Scientist: How does an antibody grip a surface where acidic side chains lie beside a loop bearing tyrosine, leucine and histidine? Burying a carboxylate is costly without a polar partner, while rings need something to rest against. The site belongs to a non-heme iron oxygenase ferredoxin subunit from Actinomycetes, and the binder is an antibody Fv.

The target sequence is: MSLLPAAQLADLVEGEPHAVTVGDTDVVLVKIENEIHCIRDLCSHGQVPLSEGDVDLDDCTIECYLHGSAFDLRTGVPTCLPATEPVSIYPTKVEGETVLVELPEQGDNA

The starting heavy and light chains are: VH: EVQLQQSGPELEKPGASVKISCKASGYTFTSRIMNWVKQSNGKSLEWIGNIKVRSDRTSYNQKFKGRATLTVDKSSSTAYMQLKSLTSEDSAVYYCARSYGRGIQLAYWGQGTTLTVSS VL: DIQMTQSPASLSASVGETVTITCRASKNIDIFLAWYQQKQGKSPQLLVYNANILFEGVPSRFSGSGSGTQFSLKINSLQPEDFGSYYCQHSDDKGLTFGGGTKLEIK

This is the structural model for those sequences.
Amino acid sequence: MSLLPAAQLADLVEGEPHAVTVGDTDVVLVKIENEIHCIRDLCSHGQVPLSEGDVDLDDCTIECYLHGSAFDLRTGVPTCLPATEPVSIYPTKVEGETVLVELPEQGDNA
Amino acid sequence: EVQLQQSGPELEKPGASVKISCKASGYTFTSRIMNWVKQSNGKSLEWIGNIKVRSDRTSYNQKFKGRATLTVDKSSSTAYMQLKSLTSEDSAVYYCARSYGRGIQLAYWGQGTTLTVSS
Amino acid sequence: DIQMTQSPASLSASVGETVTITCRASKNIDIFLAWYQQKQGKSPQLLVYNANILFEGVPSRFSGSGSGTQFSLKINSLQPEDFGSYYCQHSDDKGLTFGGGTKLEIK
Repeated sequence: MSLLPAAQLADLVEGEPHAVTVGDTDVVLVKIENEIHCIRDLCSHGQVPLSEGDVDLDDCTIECYLHGSAFDLRTGVPTCLPATEPVSIYPTKVEGETVLVELPEQGDNA
Repeated sequence: EVQLQQSGPELEKPGASVKISCKASGYTFTSRIMNWVKQSNGKSLEWIGNIKVRSDRTSYNQKFKGRATLTVDKSSSTAYMQLKSLTSEDSAVYYCARSYGRGIQLAYWGQGTTLTVSS
Repeated sequence: DIQMTQSPASLSASVGETVTITCRASKNIDIFLAWYQQKQGKSPQLLVYNANILFEGVPSRFSGSGSGTQFSLKINSLQPEDFGSYYCQHSDDKGLTFGGGTKLEIK
């Protein structure tokens, strides 16, 4: 697990998806209240970026724009068909003005 | 109430360019995807492309790639489709159409813009 | 490259009849098919999405069915306002694909 810089805290707007590539992983950051959620930027069903979809602040979900799958931002578990497979979520940390994301290290024996 | 108001009819010559506008109202412009559709001879529907308004990312039907350009002006909630190197085969009605949001199905359509390309 | 084939190309029917329009996909598209209605001189309007879900405000005499490669739109008890053209449409990560259309004429 590697803790990598992903974004400046000031660049995150409440409820707006923020797409960023961290290492080799495309992720979307979503700030809801004082928590920053990080989910892989790829719908498990439609194979399009989740960052182009809509966030529901009350349900804490992000919706895929293609076929309407939705995912819980806290768990990555689909909350709405057609998706049936979860999407990876990643822990976040704020150090100073920087948002960091904890990603699995991709080793030769991963 | 969602409304998409397109610019008026265009008459152009072969080889020219045209830019059609689509003014959106009744929703948060950046929260949805804007598509463009061509209708030839009052029957055939062809998807031209779309623009993800939030990110400005575009996707194009291969038939229109290199000739069509989709842009947005977020401050005026207006989408644009530019088509260059016009031929008579481009004579058609052009629609902007907004995705539903729970999928990309085209839930709301503009009134259409007629383009006539003739010498 | 997905092709959508609609049949029939045109259809005449009387008010009160029930009609069925079909759409065939060249490969499995699961349930991801929509239906549109276009009345003469008007923009298309969404009727059905995800094969069988009615869009808001669409009368219950319309119904969609199918999955995989074979889909149908059924119109029960035709009304005068139902004539026009009908299009099926599939979408995936490569874009949107329309069928060739079916013209429904009131006899």

Colleague: Every outcome here is judged from a predicted structure, so both the structures and the outcomes are computed rather than measured. Numbering runs sequentially along each chain, not by an antibody convention.

At the start, heavy R32 forms a salt bridge with target D54. Heavy K52, S55 and R57 gather around target E52, while heavy R54 lies against target P17 and hydrogen bonds to the backbone of target S51 and G53. Heavy I33 and I104, with light F32 and S91, meet the target loop from Y65 to H67. Each trial is compared with the baseline, the best design so far.

Scientist: What happens with heavy T28K, heavy K52F and light D92E?

Colleague: Predicted affinity rises, and this becomes the baseline. Heavy K52 rested against target E52, and the phenylalanine keeps that contact while adding target Y65, a natural partner for a ring. Light D92 only grazed target L66, whereas the longer glutamate hydrogen bonds to target H67 through both side chain and backbone. Heavy K28 brushes target E16, and heavy R57 and G103 gain hydrogen bonds to target Y65. This trial alone cannot divide the credit.

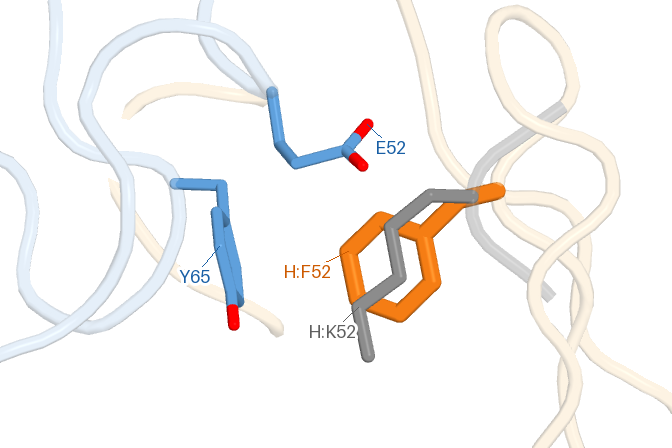
Heavy K52F is shown beside target E52 and Y65, with the old side chain gray, the new one orange and target residues blue. Throughout, dashed lines are the polar contacts of just the one model drawn; the text goes by what most predictions agree on, which may be fewer bonds.

Scientist: And heavy I33D with light F32S?

Colleague: That pair ranks worse. Heavy I33 lay against target Y65 and light F32 against target H67, but the variant has no reliable placement. Both replacements trade a hydrophobic side chain for a small polar one, and one brings negative charge toward an acidic site. Either could be responsible.

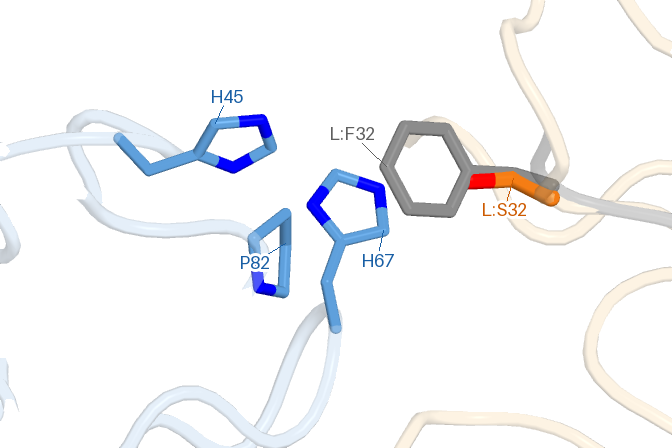
Light F32S is shown with target H45, H67 and P82.

Scientist: Suppose the replacements are heavy G101H and light F32L.

Colleague: Predicted binding is weaker. Heavy G101 skimmed target E63, C64 and Y65, and the histidine skims only E63. The leucine still meets target H67, and light D93 gains contact with target V48. However, backbone hydrogen bonds disappear between heavy G103 and target Y65, and between light E92 and target H67. The fit along that target loop seems to loosen.

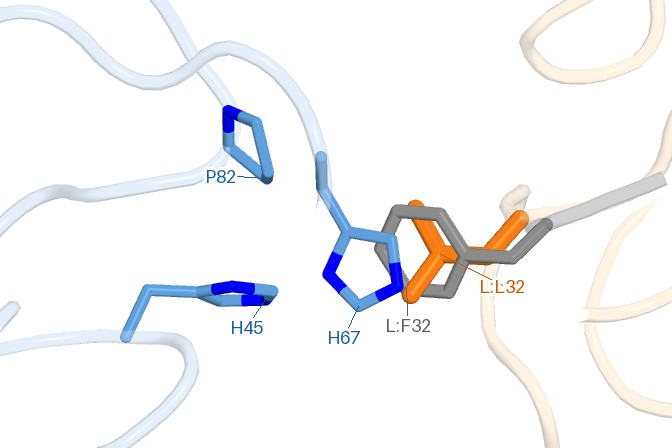
Light F32L appears alongside target H45, H67 and P82.

Scientist: How do heavy T30R, R32I and I33T fare?

Colleague: They are predicted to be very harmful, and the position of the antibody becomes uncertain. Heavy T30 had only slight contact with target E16, but heavy R32 paired with target D54 and heavy I33 leaned on target Y65. Isoleucine cannot form a salt bridge, and threonine offers less nonpolar surface than isoleucine, so those losses are plausible causes.

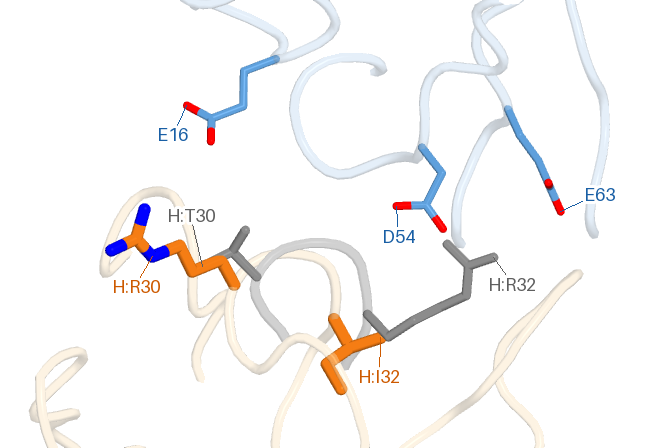
Heavy T30R and R32I are drawn with target E16, D54 and E63.

Scientist: What about light F32L paired with heavy S55G?

Colleague: Predicted affinity falls sharply, and no dependable binding arrangement emerges. Glycine lacks the hydroxyl with which heavy S55 bonded to target E52, and it may make the loop floppier. Leucine removes the ring that met target H67. The earlier variant with light F32L still docked, which casts suspicion on the glycine or the combination.

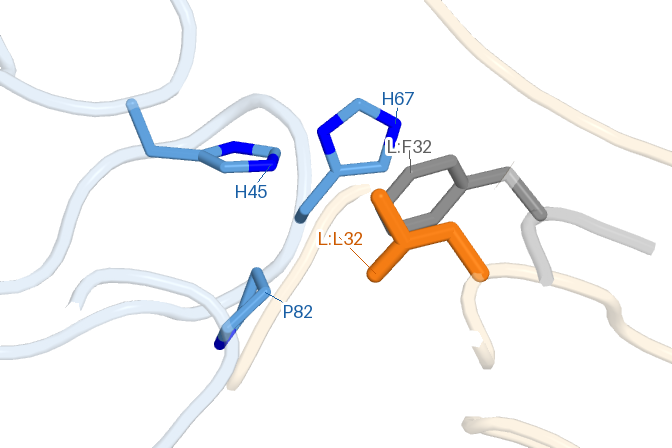
The view shows light F32L and target H45, H67 and P82.

Scientist: Take heavy F52Y, heavy R54Y and light D93W.

Colleague: This variant ranks far worse and cannot be placed with confidence. Heavy F52 sat against target E52 and Y65, where an added hydroxyl would need room. Tyrosine is unlikely to reproduce the hydrogen bonds from heavy R54 to the backbone of target S51 and G53. Tryptophan adds bulk where light D93 just grazed target L66 and H67. These possibilities cannot be separated.

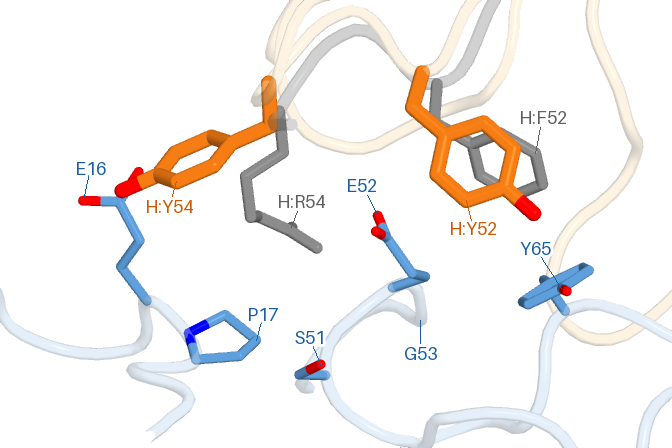
Heavy R54Y and F52Y are laid onto the earlier design's pose, with target E16, P17, S51, E52, G53 and Y65.

Scientist: What does heavy K28T do alone, restoring the original residue?

Colleague: It is predicted to be harmless, ranking about the same, so the baseline keeps K28. The lysine only brushed target E16, and the threonine has no lasting contact. The first trial's gain therefore probably comes from heavy K52F, light D92E or both.

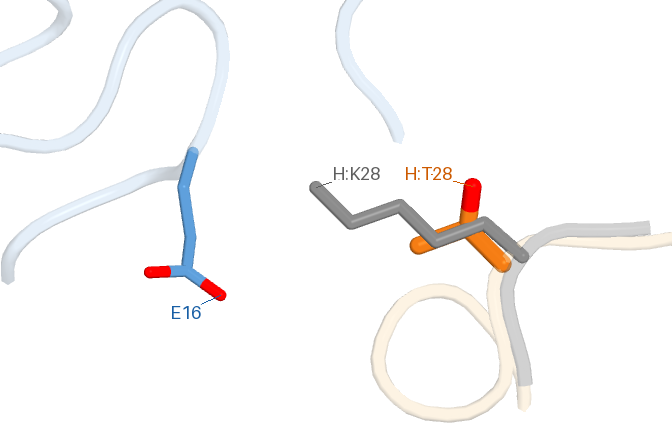
Heavy K28T is shown with target E16.

Scientist: And the combination of heavy F52M, light N50S and light D93W?

Colleague: It is expected to be a much weaker binder, with no trustworthy docking. Flexible methionine replaces the flat ring against target E52 and Y65. Light N50 had no consistent target contact, and light D93 only a faint one with target L66 and H67. Both variants containing light D93W rank far worse, but both also change heavy F52, so the cause stays open.

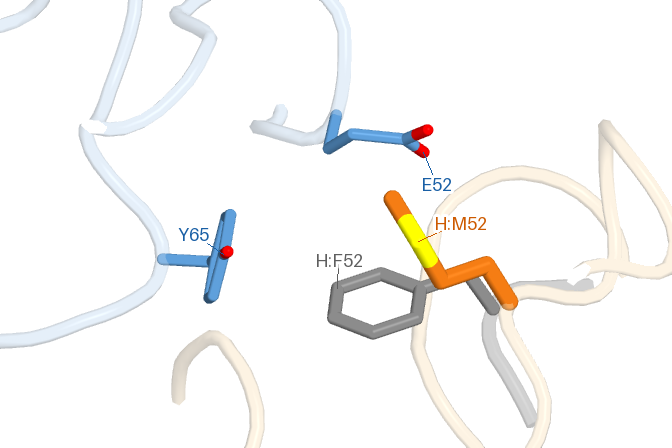
Heavy F52M is overlaid on the earlier design's pose, beside target E52 and Y65.

Scientist: What comes of heavy V53T and Y100R?

Colleague: They are predicted to be helpful, and both enter the baseline. Neither position touches the target consistently before or after, so contacts do not explain the gain. Extra positive charge near an acidic surface, or a change in loop shape, might contribute.

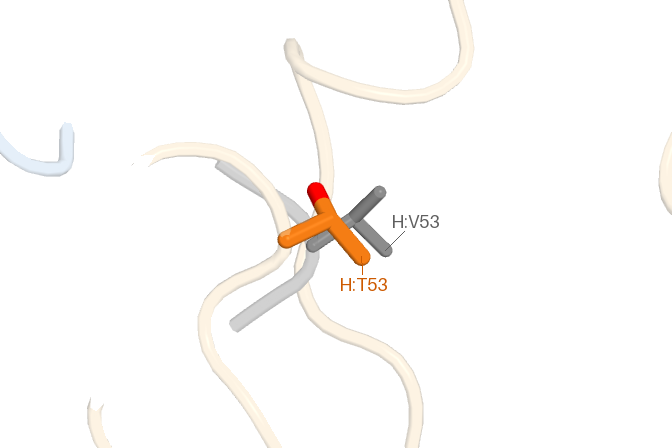
Heavy V53T is shown, with no target residue near enough to be drawn.

Scientist: How about heavy G101R by itself?

Colleague: Predicted binding is stronger, and the baseline takes the arginine. Where glycine skimmed target E63, C64 and Y65, it forms salt bridges with target D56 and E63. Neighboring heavy R102 gives up its own salt bridge with target E63 and gains a backbone hydrogen bond to target G68. A long, positively charged side chain appears to suit these acids. The histidine tried here is shorter and mostly neutral, though it came with another replacement.

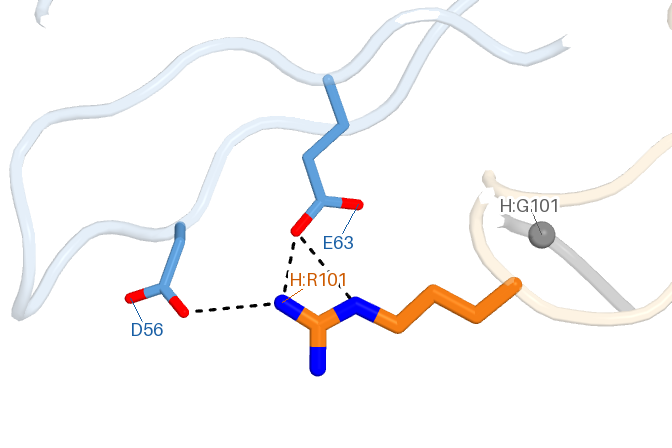
Heavy G101R is drawn with target D56 and E63.

Scientist: Then what about heavy R102S?

Colleague: Predicted affinity falls. The arginine lay against target E63 and G68, with its backbone bonded to G68. Serine touches and hydrogen bonds to target E63 but loses G68, and heavy R101 switches from target D56 to D54. The new hydrogen bond apparently does not make up for the lost reach and charge.

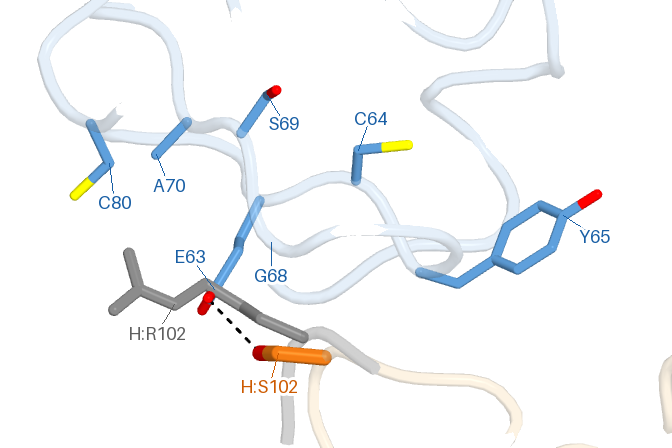
Heavy R102S appears among target E63, C64, Y65, G68, S69, A70 and C80.

Scientist: Consider heavy S31E, heavy F52W and light S91Y.

Colleague: That design ranks far worse. Heavy E31 grazes target D54 as the serine did, now putting like charges close together. Heavy W52 keeps target E52 but loses Y65. Light Y91 turns a faint contact into packing and a backbone hydrogen bond with target H67, and light F32 reaches target P82. Meanwhile, heavy R101 loses its salt bridge with target E63, and heavy R102 loses target G68. The bulkier rings may shift the antibody, trading heavy chain contacts for light chain ones.

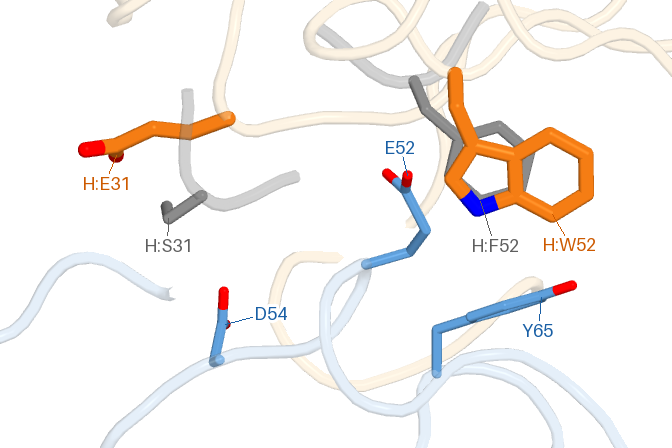
Heavy F52W and S31E are shown with target E52, D54 and Y65.

Scientist: What is the result of heavy R32N, heavy S55L and light F32W?

Colleague: The variant is expected to be a weaker binder. Heavy N32 hardly reaches target D54, so that salt bridge is gone. Heavy L55 rests against target E52 but cannot replace the serine's hydrogen bond. Light W32 keeps target H67 and adds P82. The lost polar contacts may outweigh the added packing.

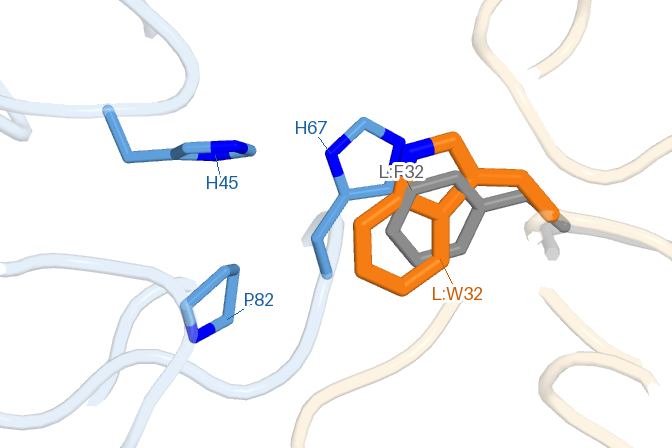
Light F32W is pictured with target H45, H67 and P82.

Scientist: And heavy D56G with light N52D?

Colleague: Predicted affinity is essentially unchanged, and neither is carried forward. These positions have no persistent target contact in either form. One replacement removes a negative charge and the other adds one, so they could be individually neutral or cancel out.

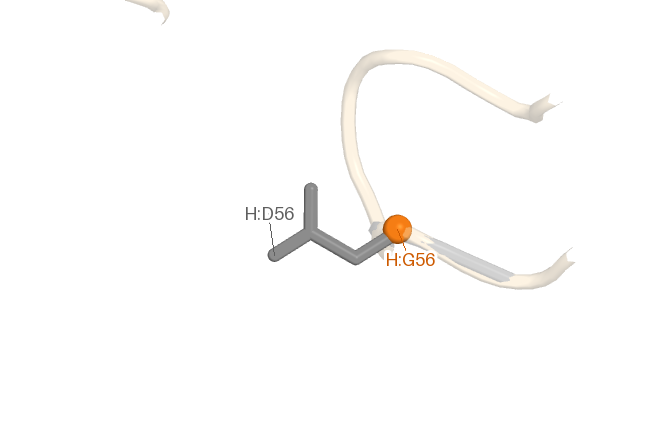
Heavy D56G is shown without target residues, as none lies close enough.

Scientist: What does heavy T30K do?

Colleague: It ranks about the same, so the baseline stands. The threonine just brushed target E16, while the lysine forms a salt bridge with it, and heavy R54 gains one with target D54. Perhaps these pairings only repay the cost of shedding water and restraining flexible side chains.

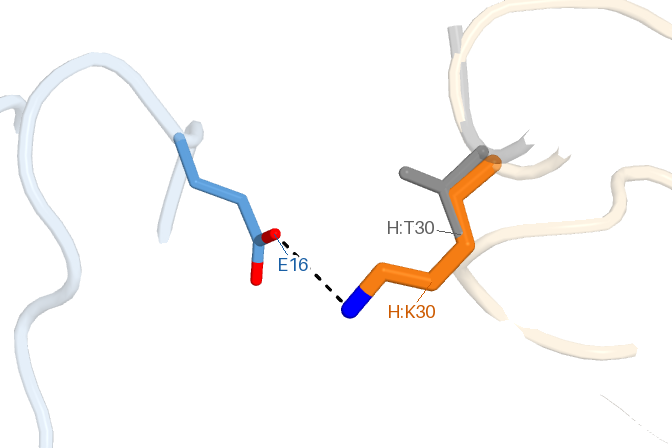
Heavy T30K is drawn beside target E16.

Scientist: How does heavy G103V turn out?

Colleague: It is predicted to be very harmful. The glycine made a backbone hydrogen bond with target Y65, and valine loses it, pressing against target H67 instead. Heavy I104 gains backbone bonds with target Y65 and L66, and heavy R57 bonds to Y65, yet these do not compensate. A branched side chain probably disturbs the close approach that glycine allows.

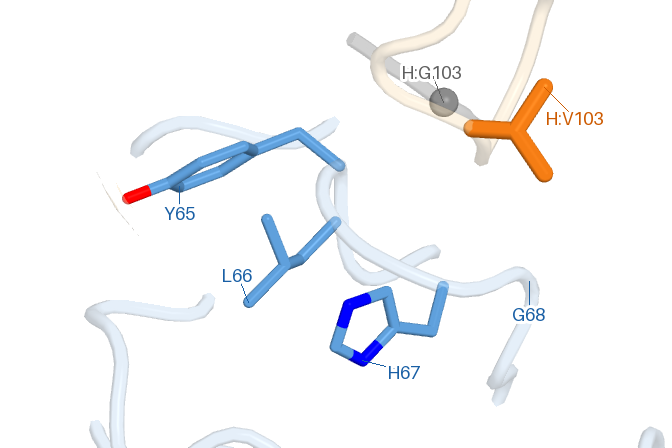
Heavy G103V is shown with target Y65, L66, H67 and G68.

Scientist: And heavy G103P?

Colleague: Predicted binding is far weaker. Proline also meets target H67, and it has no backbone NH to donate. The bond to target Y65 disappears, as does the one between heavy R102 and target G68. Heavy R101 moves from target D56 to D54, and heavy R57 picks up target P49. Together with valine, this suggests that the position needs glycine's small size or backbone freedom.

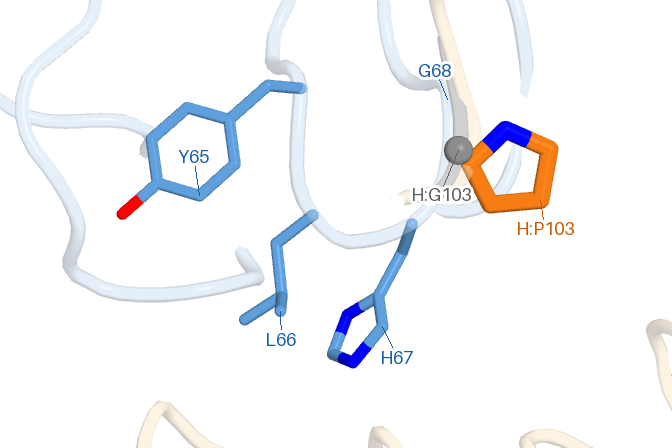
Heavy G103P is shown with target Y65, L66, H67 and G68.

Scientist: Which design is best overall?

Colleague: The one carrying heavy T28K, K52F, V53T, Y100R and G101R, plus light D92E. It ranks far better than the start, and its predicted interface is moderately confident.

Its sequences are: VH: EVQLQQSGPELEKPGASVKISCKASGYKFTSRIMNWVKQSNGKSLEWIGNIFTRSDRTSYNQKFKGRATLTVDKSSSTAYMQLKSLTSEDSAVYYCARSRRRGIQLAYWGQGTTLTVSS VL: DIQMTQSPASLSASVGETVTITCRASKNIDIFLAWYQQKQGKSPQLLVYNANILFEGVPSRFSGSGSGTQFSLKINSLQPEDFGSYYCQHSEDKGLTFGGGTKLEIK

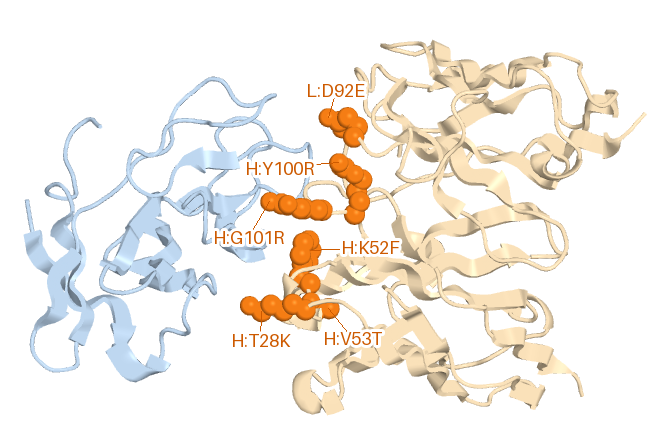
The whole final complex has the target in pale blue, the binder in pale orange and side chains that differ from the start as orange spheres.

Scientist: So what does this target want from a binder?

Colleague: The predictions favor arginine at heavy 101 for target D56 and E63, arginine at heavy 102 along target E63 and G68, and glycine at heavy 103 against the backbone of target Y65. Each is supported by a lone replacement.

With less certainty, because these positions change in groups, they favor heavy R32 for target D54, a hydrogen bond from heavy S55 to target E52, and heavy R54 for the backbone of target S51 and G53. They also favor hydrophobic heavy I33 and F52 on target Y65, with light F32 and E92 at target H67. Heavy R57 pairs with target E52 and heavy I104 covers target Y65 and L66, though neither is varied.

The predictions argue against valine or proline at heavy 103 and serine at heavy 102, and more tentatively against new acids facing the target's acids or bulkier rings at heavy 52. Lysines aimed at target E16 bring no clear predicted benefit.